# Designing a minibinder for a Pseudonocardiaceae polyketide cyclase family protein

This site asks a small helical protein to cover an uneven, mostly nonpolar surface. Leucines, valines and aromatic rings from helix, strand and loop offer plenty to bury, but polar and charged groups lie among them, and covering those without a partner costs energy. The target is a polyketide cyclase/dehydrase/lipid transport protein from Pseudonocardiaceae, or possibly one domain of it.

Target sequence: MRLSTDLAAAPEDVWRHVTSFAGINDELRPLLSMTVPPALRGRAALDAAAPAVPVRLGRSVLLLFGVLPVECDDIGLVEFEPPHRFLERSRMLTADVWEHERTVAPLPAGHCRVTDRVRFHARFPPAGLVLGWTVPRLFRHRHARLAARFGRSPAVS

Starting binder, 63 residues: GLREEIREAVRAFKETGDLDGFLAAYARMGARFRDAGDLERFQLFVQLFFAEAIRQFLGDDDD

This is the structural model for those sequences.
């Protein structure tokens, strides 16, 4: 899965947002939320200090409607290149491989392009079909939320 | 079938906002897999519930 959206905001502002749990949860609302891993409580964002990678950030639970656990994300950060790129490599209850790359690339007029690339391997075949359906739709929603927050860039090329 | 029950539970919650009723329906439907100890099927049930919530709340071609 690969998805790009052009935003009418500075790359640095978007980067700060998308590397915080508050920003991640703004992308997921109103359907989902993620809990902050216990080791990161009191640190609301990764962008304030570039962590030495690779690092395990800990477990986050995905909650449907804020209450119903639907997944657990054992978050690993493999590459972290602020302010424009990270690579997550995680394990989930439904996937033994979850790789998520996000880039925030500058565009003219001080705008930016957010690109998400996701690769996964499901732990069992029926989960693969469901993930293949849900993952693109979740990331489309996340990008729609970013566009609502930052505005869409009107012109590229 | 189970897919129909999931669809109705999500639809009812979307229409009424009755979270307690939603969680009760989820627990009732999931008990079979939990009682059997079939973790993979239980997790698949959870994911089907999640997928249906996506379909009804975020919109899809079926909507």
């Amino acid at each position: 899965m690969r998805l790009s959206t052009d935003l009418a905001a500075a790359p640095e502002d978007v980067w700060r947002h998308v590397t915080s749990f508050a920003g991640i949860n703004d992308e997921l609302r109103p359907l989902l939320s993620m809990t902050v891993p216990p080791a990161l409580r009191g640190r609301a964002a990764l962008d304030a200090a570039a962590p030495a990678v690779p690092v395990r950030l800990g477990r986050s639970v995905l909650l449907l409607f804020g209450v119903l656990p639907v997944e657990c994300d054992d978050i690993g950060l493999v590459e972290f290149e602020p302010p424009h790129r990270f690579l997550e490599r995680s394990r989930m209850l439904t996937a033994d491989v979850w790789e998520h790359e996000r880039t925030v690339a500058p565009l003219p007029a001080g705008h930016c392009r957010v690109t998400d690339r996701v690769r996964f391997h499901a732990r069992f075949p029926p989960a693969g079909l469901v993930l293949g359906w849900t993952v693109p739709r979740l990331f489309r929603h996340r990008h729609a939320r970013l566009a609502a927050r930052f505005g869409r860039s009107p012109a590229v090329s | 079938g189970l897919r129909e029950e999931i669809r109705e539970a999500v639809r009812a919650f979307k229409e009424t906002g009755d979270l307690d009723g939603f969680l009760a329906a989820y627990a009732r439907m999931g008990a079979r897999f939990r009682d059997a100890g079939d973790l993979e099927r239980f997790q698949l049930f959870v994911q089907l519930f999640f997928a249906e919530a996506i379909r009804q709340f975020l919109g899809d071609d079926d909507d």

All structures and outcomes here are model predictions, and experiments might show something different.

At the start, the binder's helix 3 supplies most of the interface, with Phe50, Ile54 and Leu58 reaching target residues such as Leu31, Leu32 and Leu138. Helices 1 and 2 cover the target's Phe65, Val67 and Leu68. Every replacement is in the binder, and each mutant is built from and compared with the incumbent, the best design so far.

## Phe13Tyr and Ile54Val

This pair is predicted to improve binding. Tyr13 keeps the phenylalanine's contact with target Phe65. Val54, one carbon smaller than isoleucine, still meets target Trp133, Thr134 and Arg137 but gives up Leu31 and Leu138. Binder Phe50 gains target Thr134 and binder Leu58 gains Leu138, while binder Glu40, Leu44 and Ala51 lose contacts. Valine may let its neighbours settle closer, though neither replacement is tested alone. Both are carried forward.

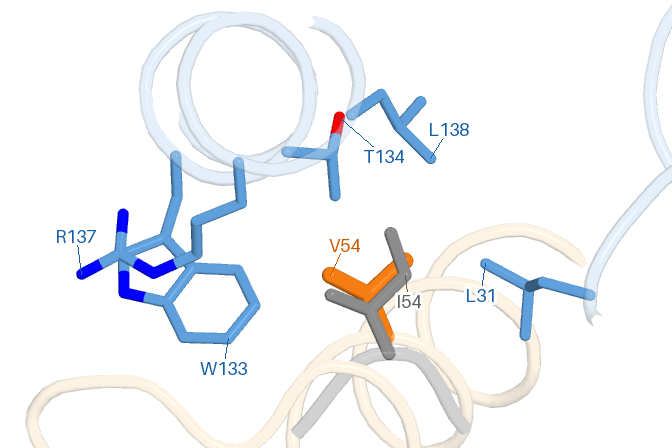
Ile54Val beside target Leu31, Trp133, Thr134, Arg137 and Leu138, with the old side chain gray, the new one orange and target residues blue. In every panel, a dashed line is a polar contact in that particular model; the text goes by what most predictions agree on, which may be fewer bonds.

## Phe50Tyr, Ala53Gly and Asp60Phe

Computed binding goes down sharply, and the mutant has no reliable placement on the target. In the incumbent, Phe50 sits among target Leu32, Val70, Thr134 and Leu138, Ala53 touches target Leu64, and Asp60 forms a salt bridge with target Arg140. A hydroxyl in greasy surroundings, a helix-loosening glycine or the lost charge could each be responsible.

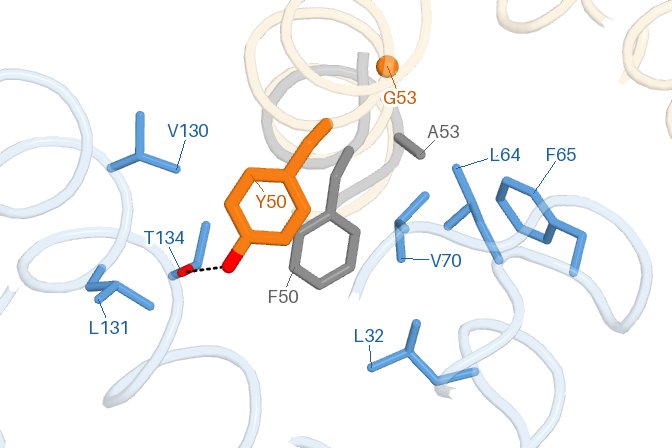
Phe50Tyr and Ala53Gly with target Leu32, Leu64, Phe65, Val70 and Thr134.

## Phe57Trp, Asp60Leu and Asp61Val

This mutant is predicted to bind far more weakly, and its position is uncertain. Phe57 normally rests against target Leu31 and Phe65, where an indole may be too large. The other replacements remove the binder tail's salt bridges, from Asp60 to target Arg140 and from Asp61 to target Arg137.

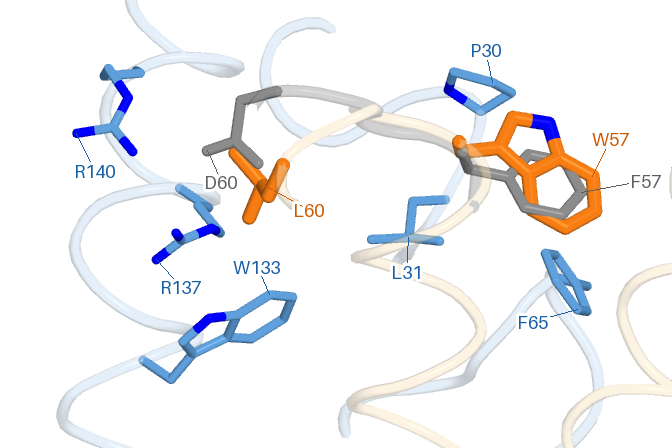
Phe57Trp and Asp60Leu laid onto the earlier design's pose, near target Leu31, Phe65, Arg137 and Arg140.

## Leu19Tyr and Val54Ile

Predicted affinity is much lower, with no trustworthy complex to inspect. Ile54 restores the starting residue against target Trp133, Thr134 and Arg137. Since the starting design accommodates it, suspicion falls more on Tyr19, which brings a rigid ring to where leucine touches target Val67.

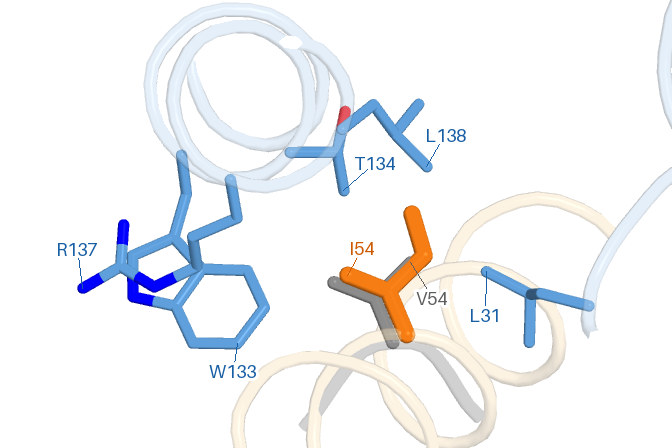
Val54Ile laid onto the earlier design's pose, among target Leu31, Trp133, Thr134, Arg137 and Leu138.

## Ala51Glu and Val54Ala

These replacements are predicted to impair binding severely, and no dependable binding mode emerges. Ala51 only grazes target Val130, Trp133 and Thr134, so glutamate would bring a charge to a largely nonpolar patch. Alanine at 54 would remove much of the surface that valine presents to the same target helix.

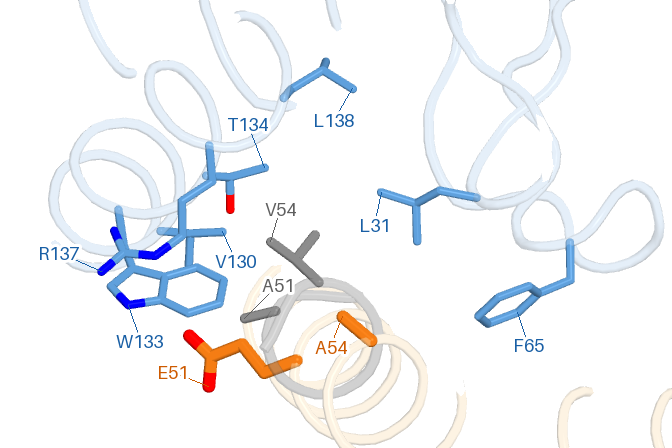
Val54Ala and Ala51Glu facing target Val130, Trp133, Thr134 and Arg137.

## Gly21Ala, Arg55Lys and Leu58Asp

Computed binding falls steeply, leaving the binder's location unresolved. Gly21 has no steady target contact, and Arg55 lies against target Trp133, a role lysine might partly fill. Leu58Asp is the harshest change chemically, putting a carboxylate where leucine meets target Leu31, Leu138 and His141. The cost of stripping water from that charge is a plausible cause.

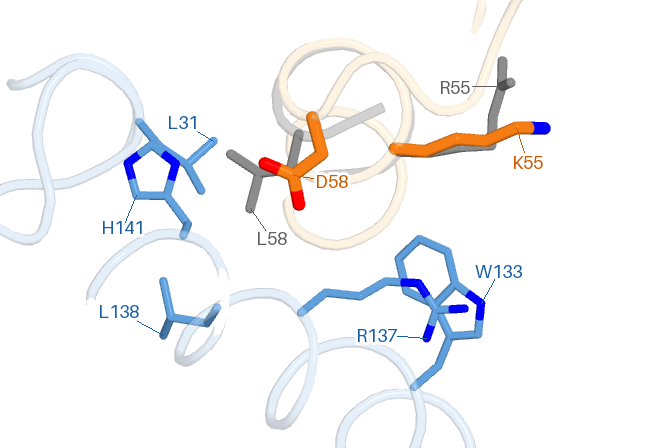
Leu58Asp and Arg55Lys with target Leu31, Trp133, Leu138 and His141.

## Leu19Val, Ala51Gly and Asp60Glu

The combination is predicted to bind much more weakly and cannot be placed with confidence. Valine shortens the side chain that reaches target Val67, and glycine may destabilize the middle of helix 3. Glu60 keeps the charge that pairs with target Arg140 but holds it farther out.

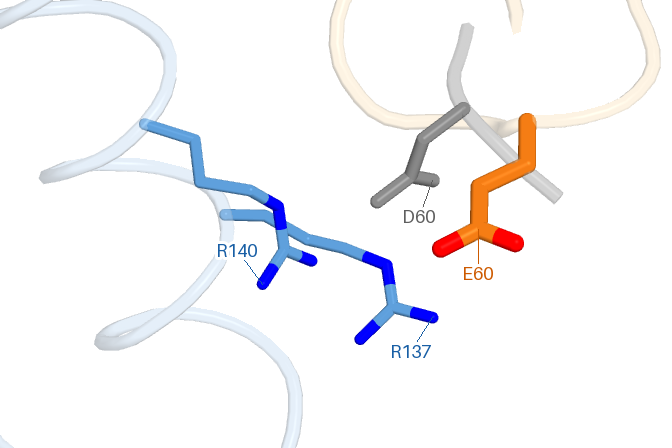
Asp60Glu near target Arg137 and Arg140.

## Ala53Met and Asp60Glu

Predicted affinity is far lower, again without a credible docked structure. Ala53 sits against target Leu64, where there may be no room for methionine. Asp60Glu is shared with the previous mutant, so a disturbed salt bridge to target Arg140 is also possible.

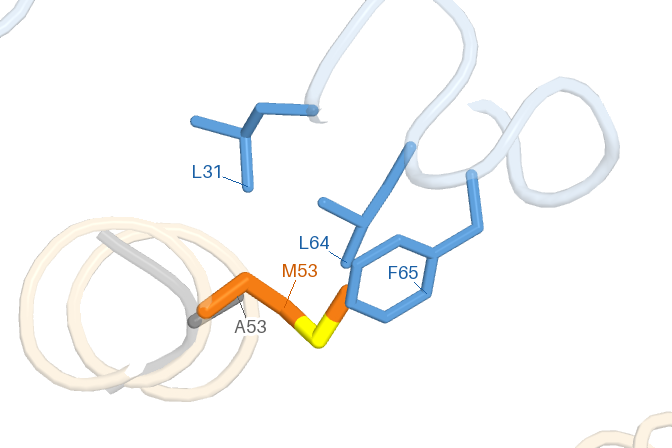
Ala53Met laid onto the earlier design's pose, beside target Leu31, Leu64 and Phe65.

## Leu19Lys and Gln47Leu

Computed binding goes up. Gln47 had hydrogen-bonded to the backbone of target Val70 and touched Thr94 and Val130. Leucine gives up that bond, keeps the other contacts and adds target Phe124 and Ala127, suggesting a good fit to this nonpolar patch. Lys19 still contacts target Val67, presumably through its hydrocarbon stem. Binder Asp61 loses its salt bridge to target Arg137, so that pair appears dispensable. Both replacements join the incumbent.

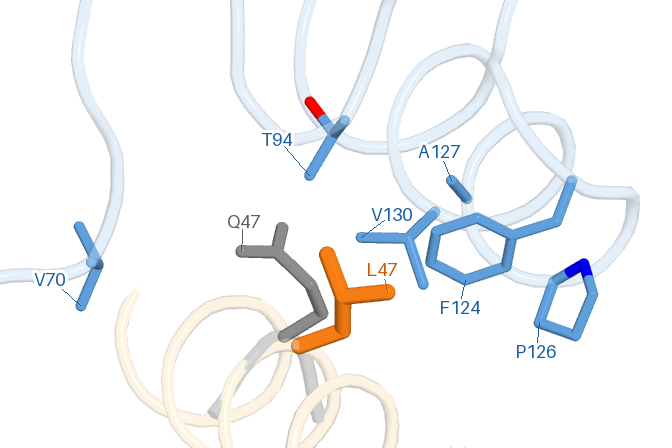
Gln47Leu among target Val70, Thr94, Phe124, Ala127 and Val130.

## Tyr13Ile, Lys19Met and Leu47Val

Together these are predicted to impair binding greatly. Met19 retains target Val67, but Ile13 loses the ring's contact with target Phe65, from which binder Ala53 also separates. Val47 reaches only target Val130. Binder Ala51 gains that residue too, yet thinner coverage in two separate regions probably outweighs this.

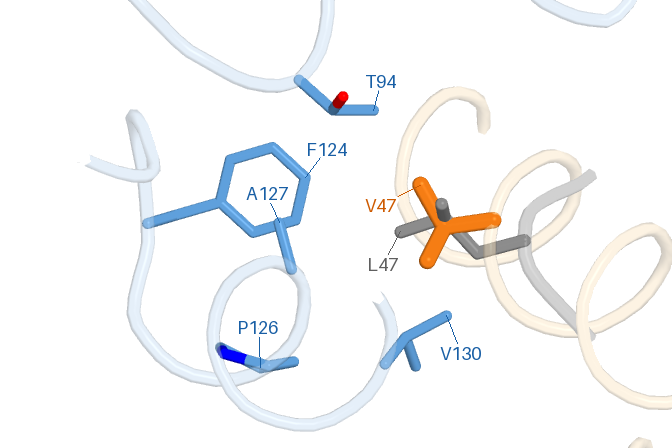
Leu47Val with target Thr94, Phe124, Ala127 and Val130.

## Leu23Arg and Leu47Ala

The mutant is predicted to bind more weakly. Arg23 keeps leucine's contact with target Leu68 but loses Val67, while Ala47 keeps target Val130 and loses Thr94, Phe124 and Ala127. Both changes give up nonpolar packing. The decline is milder than with Val47, hinting that the previous mutant's other replacements matter.

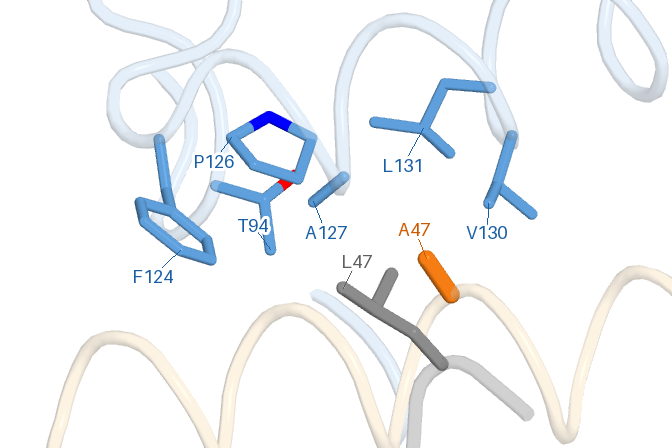
Leu47Ala with target Thr94, Phe124, Ala127 and Val130.

## Leu47Tyr and Ala51Trp

Computed binding drops a long way. Trp51 reaches target Val130 and Trp133 more fully than alanine, and binder Leu58 gains target Arg137, but Tyr47 retains only Val130. Binder Val46 loses target Val70, and binder Phe50 loses target Leu32 and Thr134. Two large rings a turn apart may wedge helix 3 out of position.

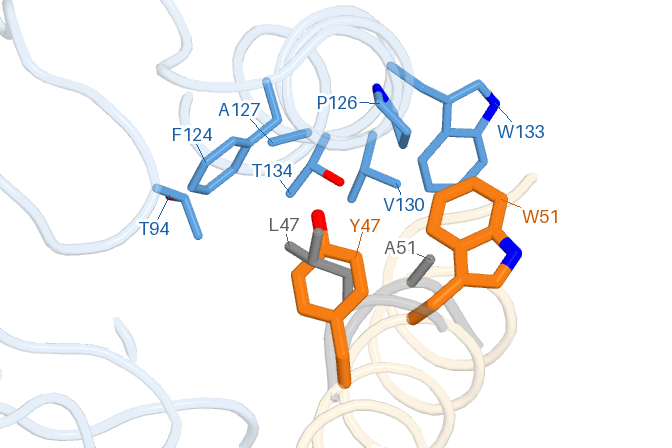
Leu47Tyr and Ala51Trp near target Thr94, Phe124, Val130 and Trp133.

## Leu47Gln and Leu58Thr

Predicted affinity is essentially unchanged, and the incumbent stays. Gln47 touches only target Thr94, Thr58 keeps only target His141, and binder Val54 loses target Thr134. New contacts may compensate, as binder Glu40, Leu44 and Ala51 meet target Phe124, Pro126 and Trp133, respectively. Neither leucine is indispensable, then, and Lys19 may account for some of the gain that arrived with Leu47.

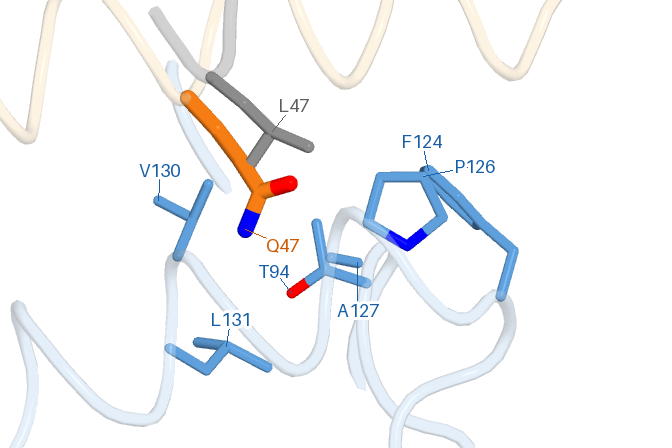
Leu47Gln with target Thr94, Phe124, Ala127 and Val130.

## Gly1Ser, Phe22Ile and Glu40Tyr

This mutant is predicted to bind far more tightly. Position 1 stays clear of the target. Tyr40 lies against target Phe124, where the incumbent's glutamate has no steady contact. Ile22 keeps target Phe65 and Leu68 but leaves Leu64, which binder Phe49 now meets. Binder Tyr26 gains a hydrogen bond to the backbone of target Pro69, and binder Leu44 reaches target Pro126, although binder Leu23 loses target Val67. Aromatic packing at 40 and a closer fit of helix 2 could both contribute. All three replacements are kept.

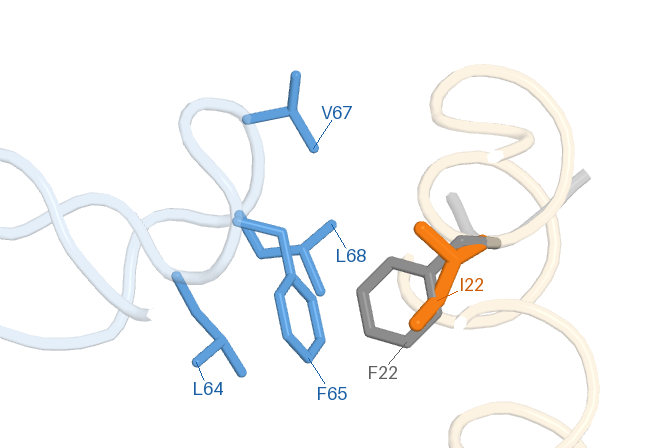
Phe22Ile beside target Leu64, Phe65, Val67 and Leu68.

## Tyr26Leu and Tyr40Leu

Predicted affinity is markedly lower. Leu26 still touches target Leu68, but without a hydroxyl the bond to the backbone of target Pro69 disappears. Leu40 makes no steady contact where tyrosine reaches target Phe124. Although binder Phe50 gains target Val70, the result suggests that at least one tyrosine offers more than simple hydrophobicity.

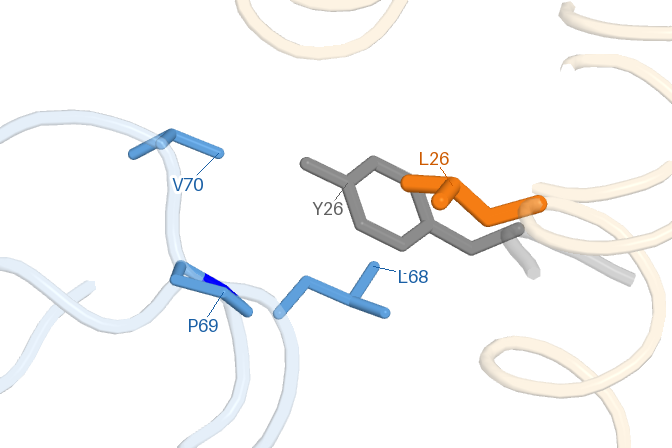
Tyr26Leu with target Leu68, Pro69 and Val70.

## Gln43Asn and Leu47Tyr

Computed binding goes down substantially. Tyr47 hydrogen-bonds to target Thr94 and adds Leu131, and binder Phe50 gains target Val70. However, Tyr47 loses target Phe124, the shorter Asn43 scarcely reaches that ring, and binder Leu44 leaves target Pro126. Loosening around Phe124 may cost more than the new bond returns.

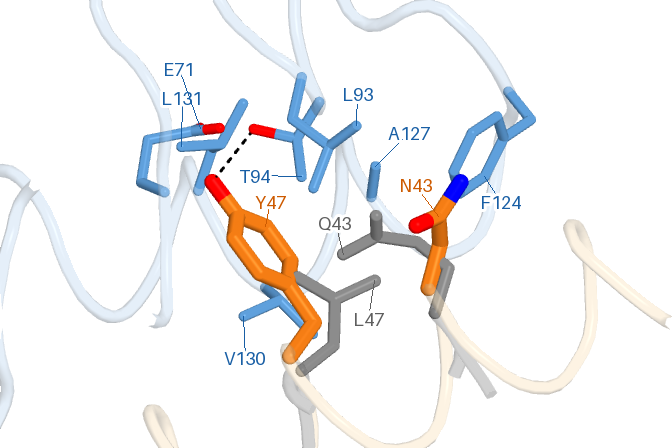
Leu47Tyr and Gln43Asn among target Thr94, Phe124, Ala127, Val130 and Leu131.

## Leu23Trp and Leu58Gln

The pair is predicted to impair binding. Trp23 keeps target Leu68 and adds Pro69. Gln58 trades leucine's contacts with target Leu31, Leu138 and His141 for packing and a backbone hydrogen bond at Arg137. Binder Phe50 and Val54 also lose target Leu138 and Thr134, respectively. Since the Thr58 mutant holds its ground, this wider loss of packing, or the tryptophan, is a likelier cause than polarity alone.

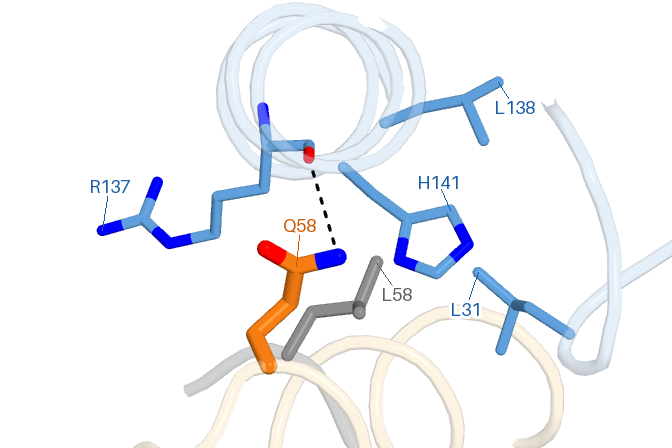
Leu58Gln near target Leu31, Arg137, Leu138 and His141.

## Val46Phe and Ala53Phe

This mutant is predicted to bind much more weakly, and no convincing arrangement of the complex is found. Val46 normally contacts target Val70, while Ala53 fits against target Leu64 and Phe65. Rings in place of these compact side chains probably crowd the interface.

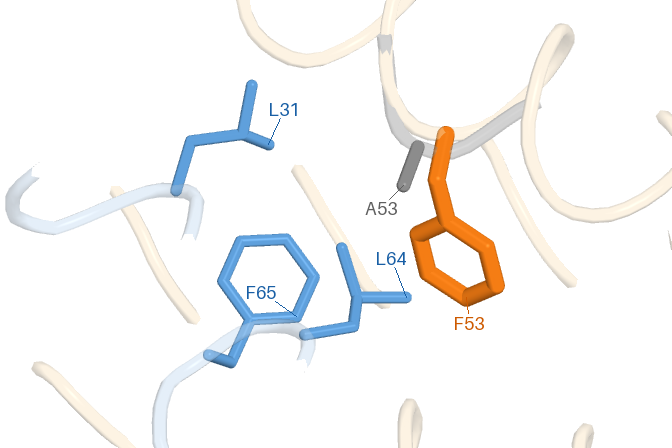
Ala53Phe with target Leu31, Leu64 and Phe65.

## The final design

The best design carries Gly1Ser, Phe13Tyr, Leu19Lys, Phe22Ile, Glu40Tyr, Gln47Leu and Ile54Val. Its predicted affinity is far higher than that of the start, and its interface is modelled with confidence.

Final sequence: SLREEIREAVRAYKETGDKDGILAAYARMGARFRDAGDLYRFQLFVLLFFAEAVRQFLGDDDD

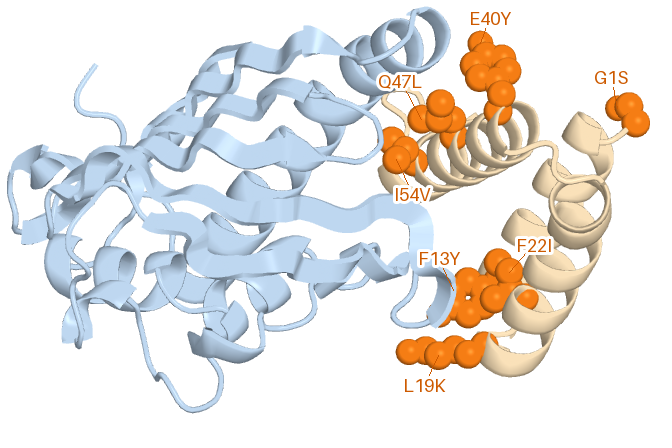
The final complex, with the target pale blue, the binder pale orange and side chains that differ from the start as orange spheres.

## What this target wants from a binder

The predictions favor a nonpolar face on binder helix 3, though with replacements always made together, each preference is an inference. Phe50 covers target Leu32, Leu64, Thr134 and Leu138, and Phe57 covers target Leu31 and Phe65. Around these rings, compact side chains fare best: Val46, Ala51, Ala53 and Val54. Leucine suits 47 and 58, although glutamine and threonine there are tolerated as a pair. Around target Phe124 and Pro126, the favored binder residues are the aromatic Tyr40, Gln43 and Leu44.

On the other flank, the predictions favor a ring at binder position 13 against target Phe65, and aliphatic Ile22 and Leu23 against target Leu68. Polar groups fit where the target's backbone offers a partner: in the final model, binder Lys19 bonds to Phe65 and binder Tyr26 to Pro69.

The predictions argue against bulk at binder positions 46, 51 and 53, tyrosine or short nonpolar side chains at 47, glycine within helix 3, and acidic residues at 51 or 58. Asp60 is safest left alone, since every mutant that changes it has far lower computed binding, even though its salt bridge is not among the final contacts. A new hydrogen bond or larger ring looks worthwhile only if the surrounding packing survives.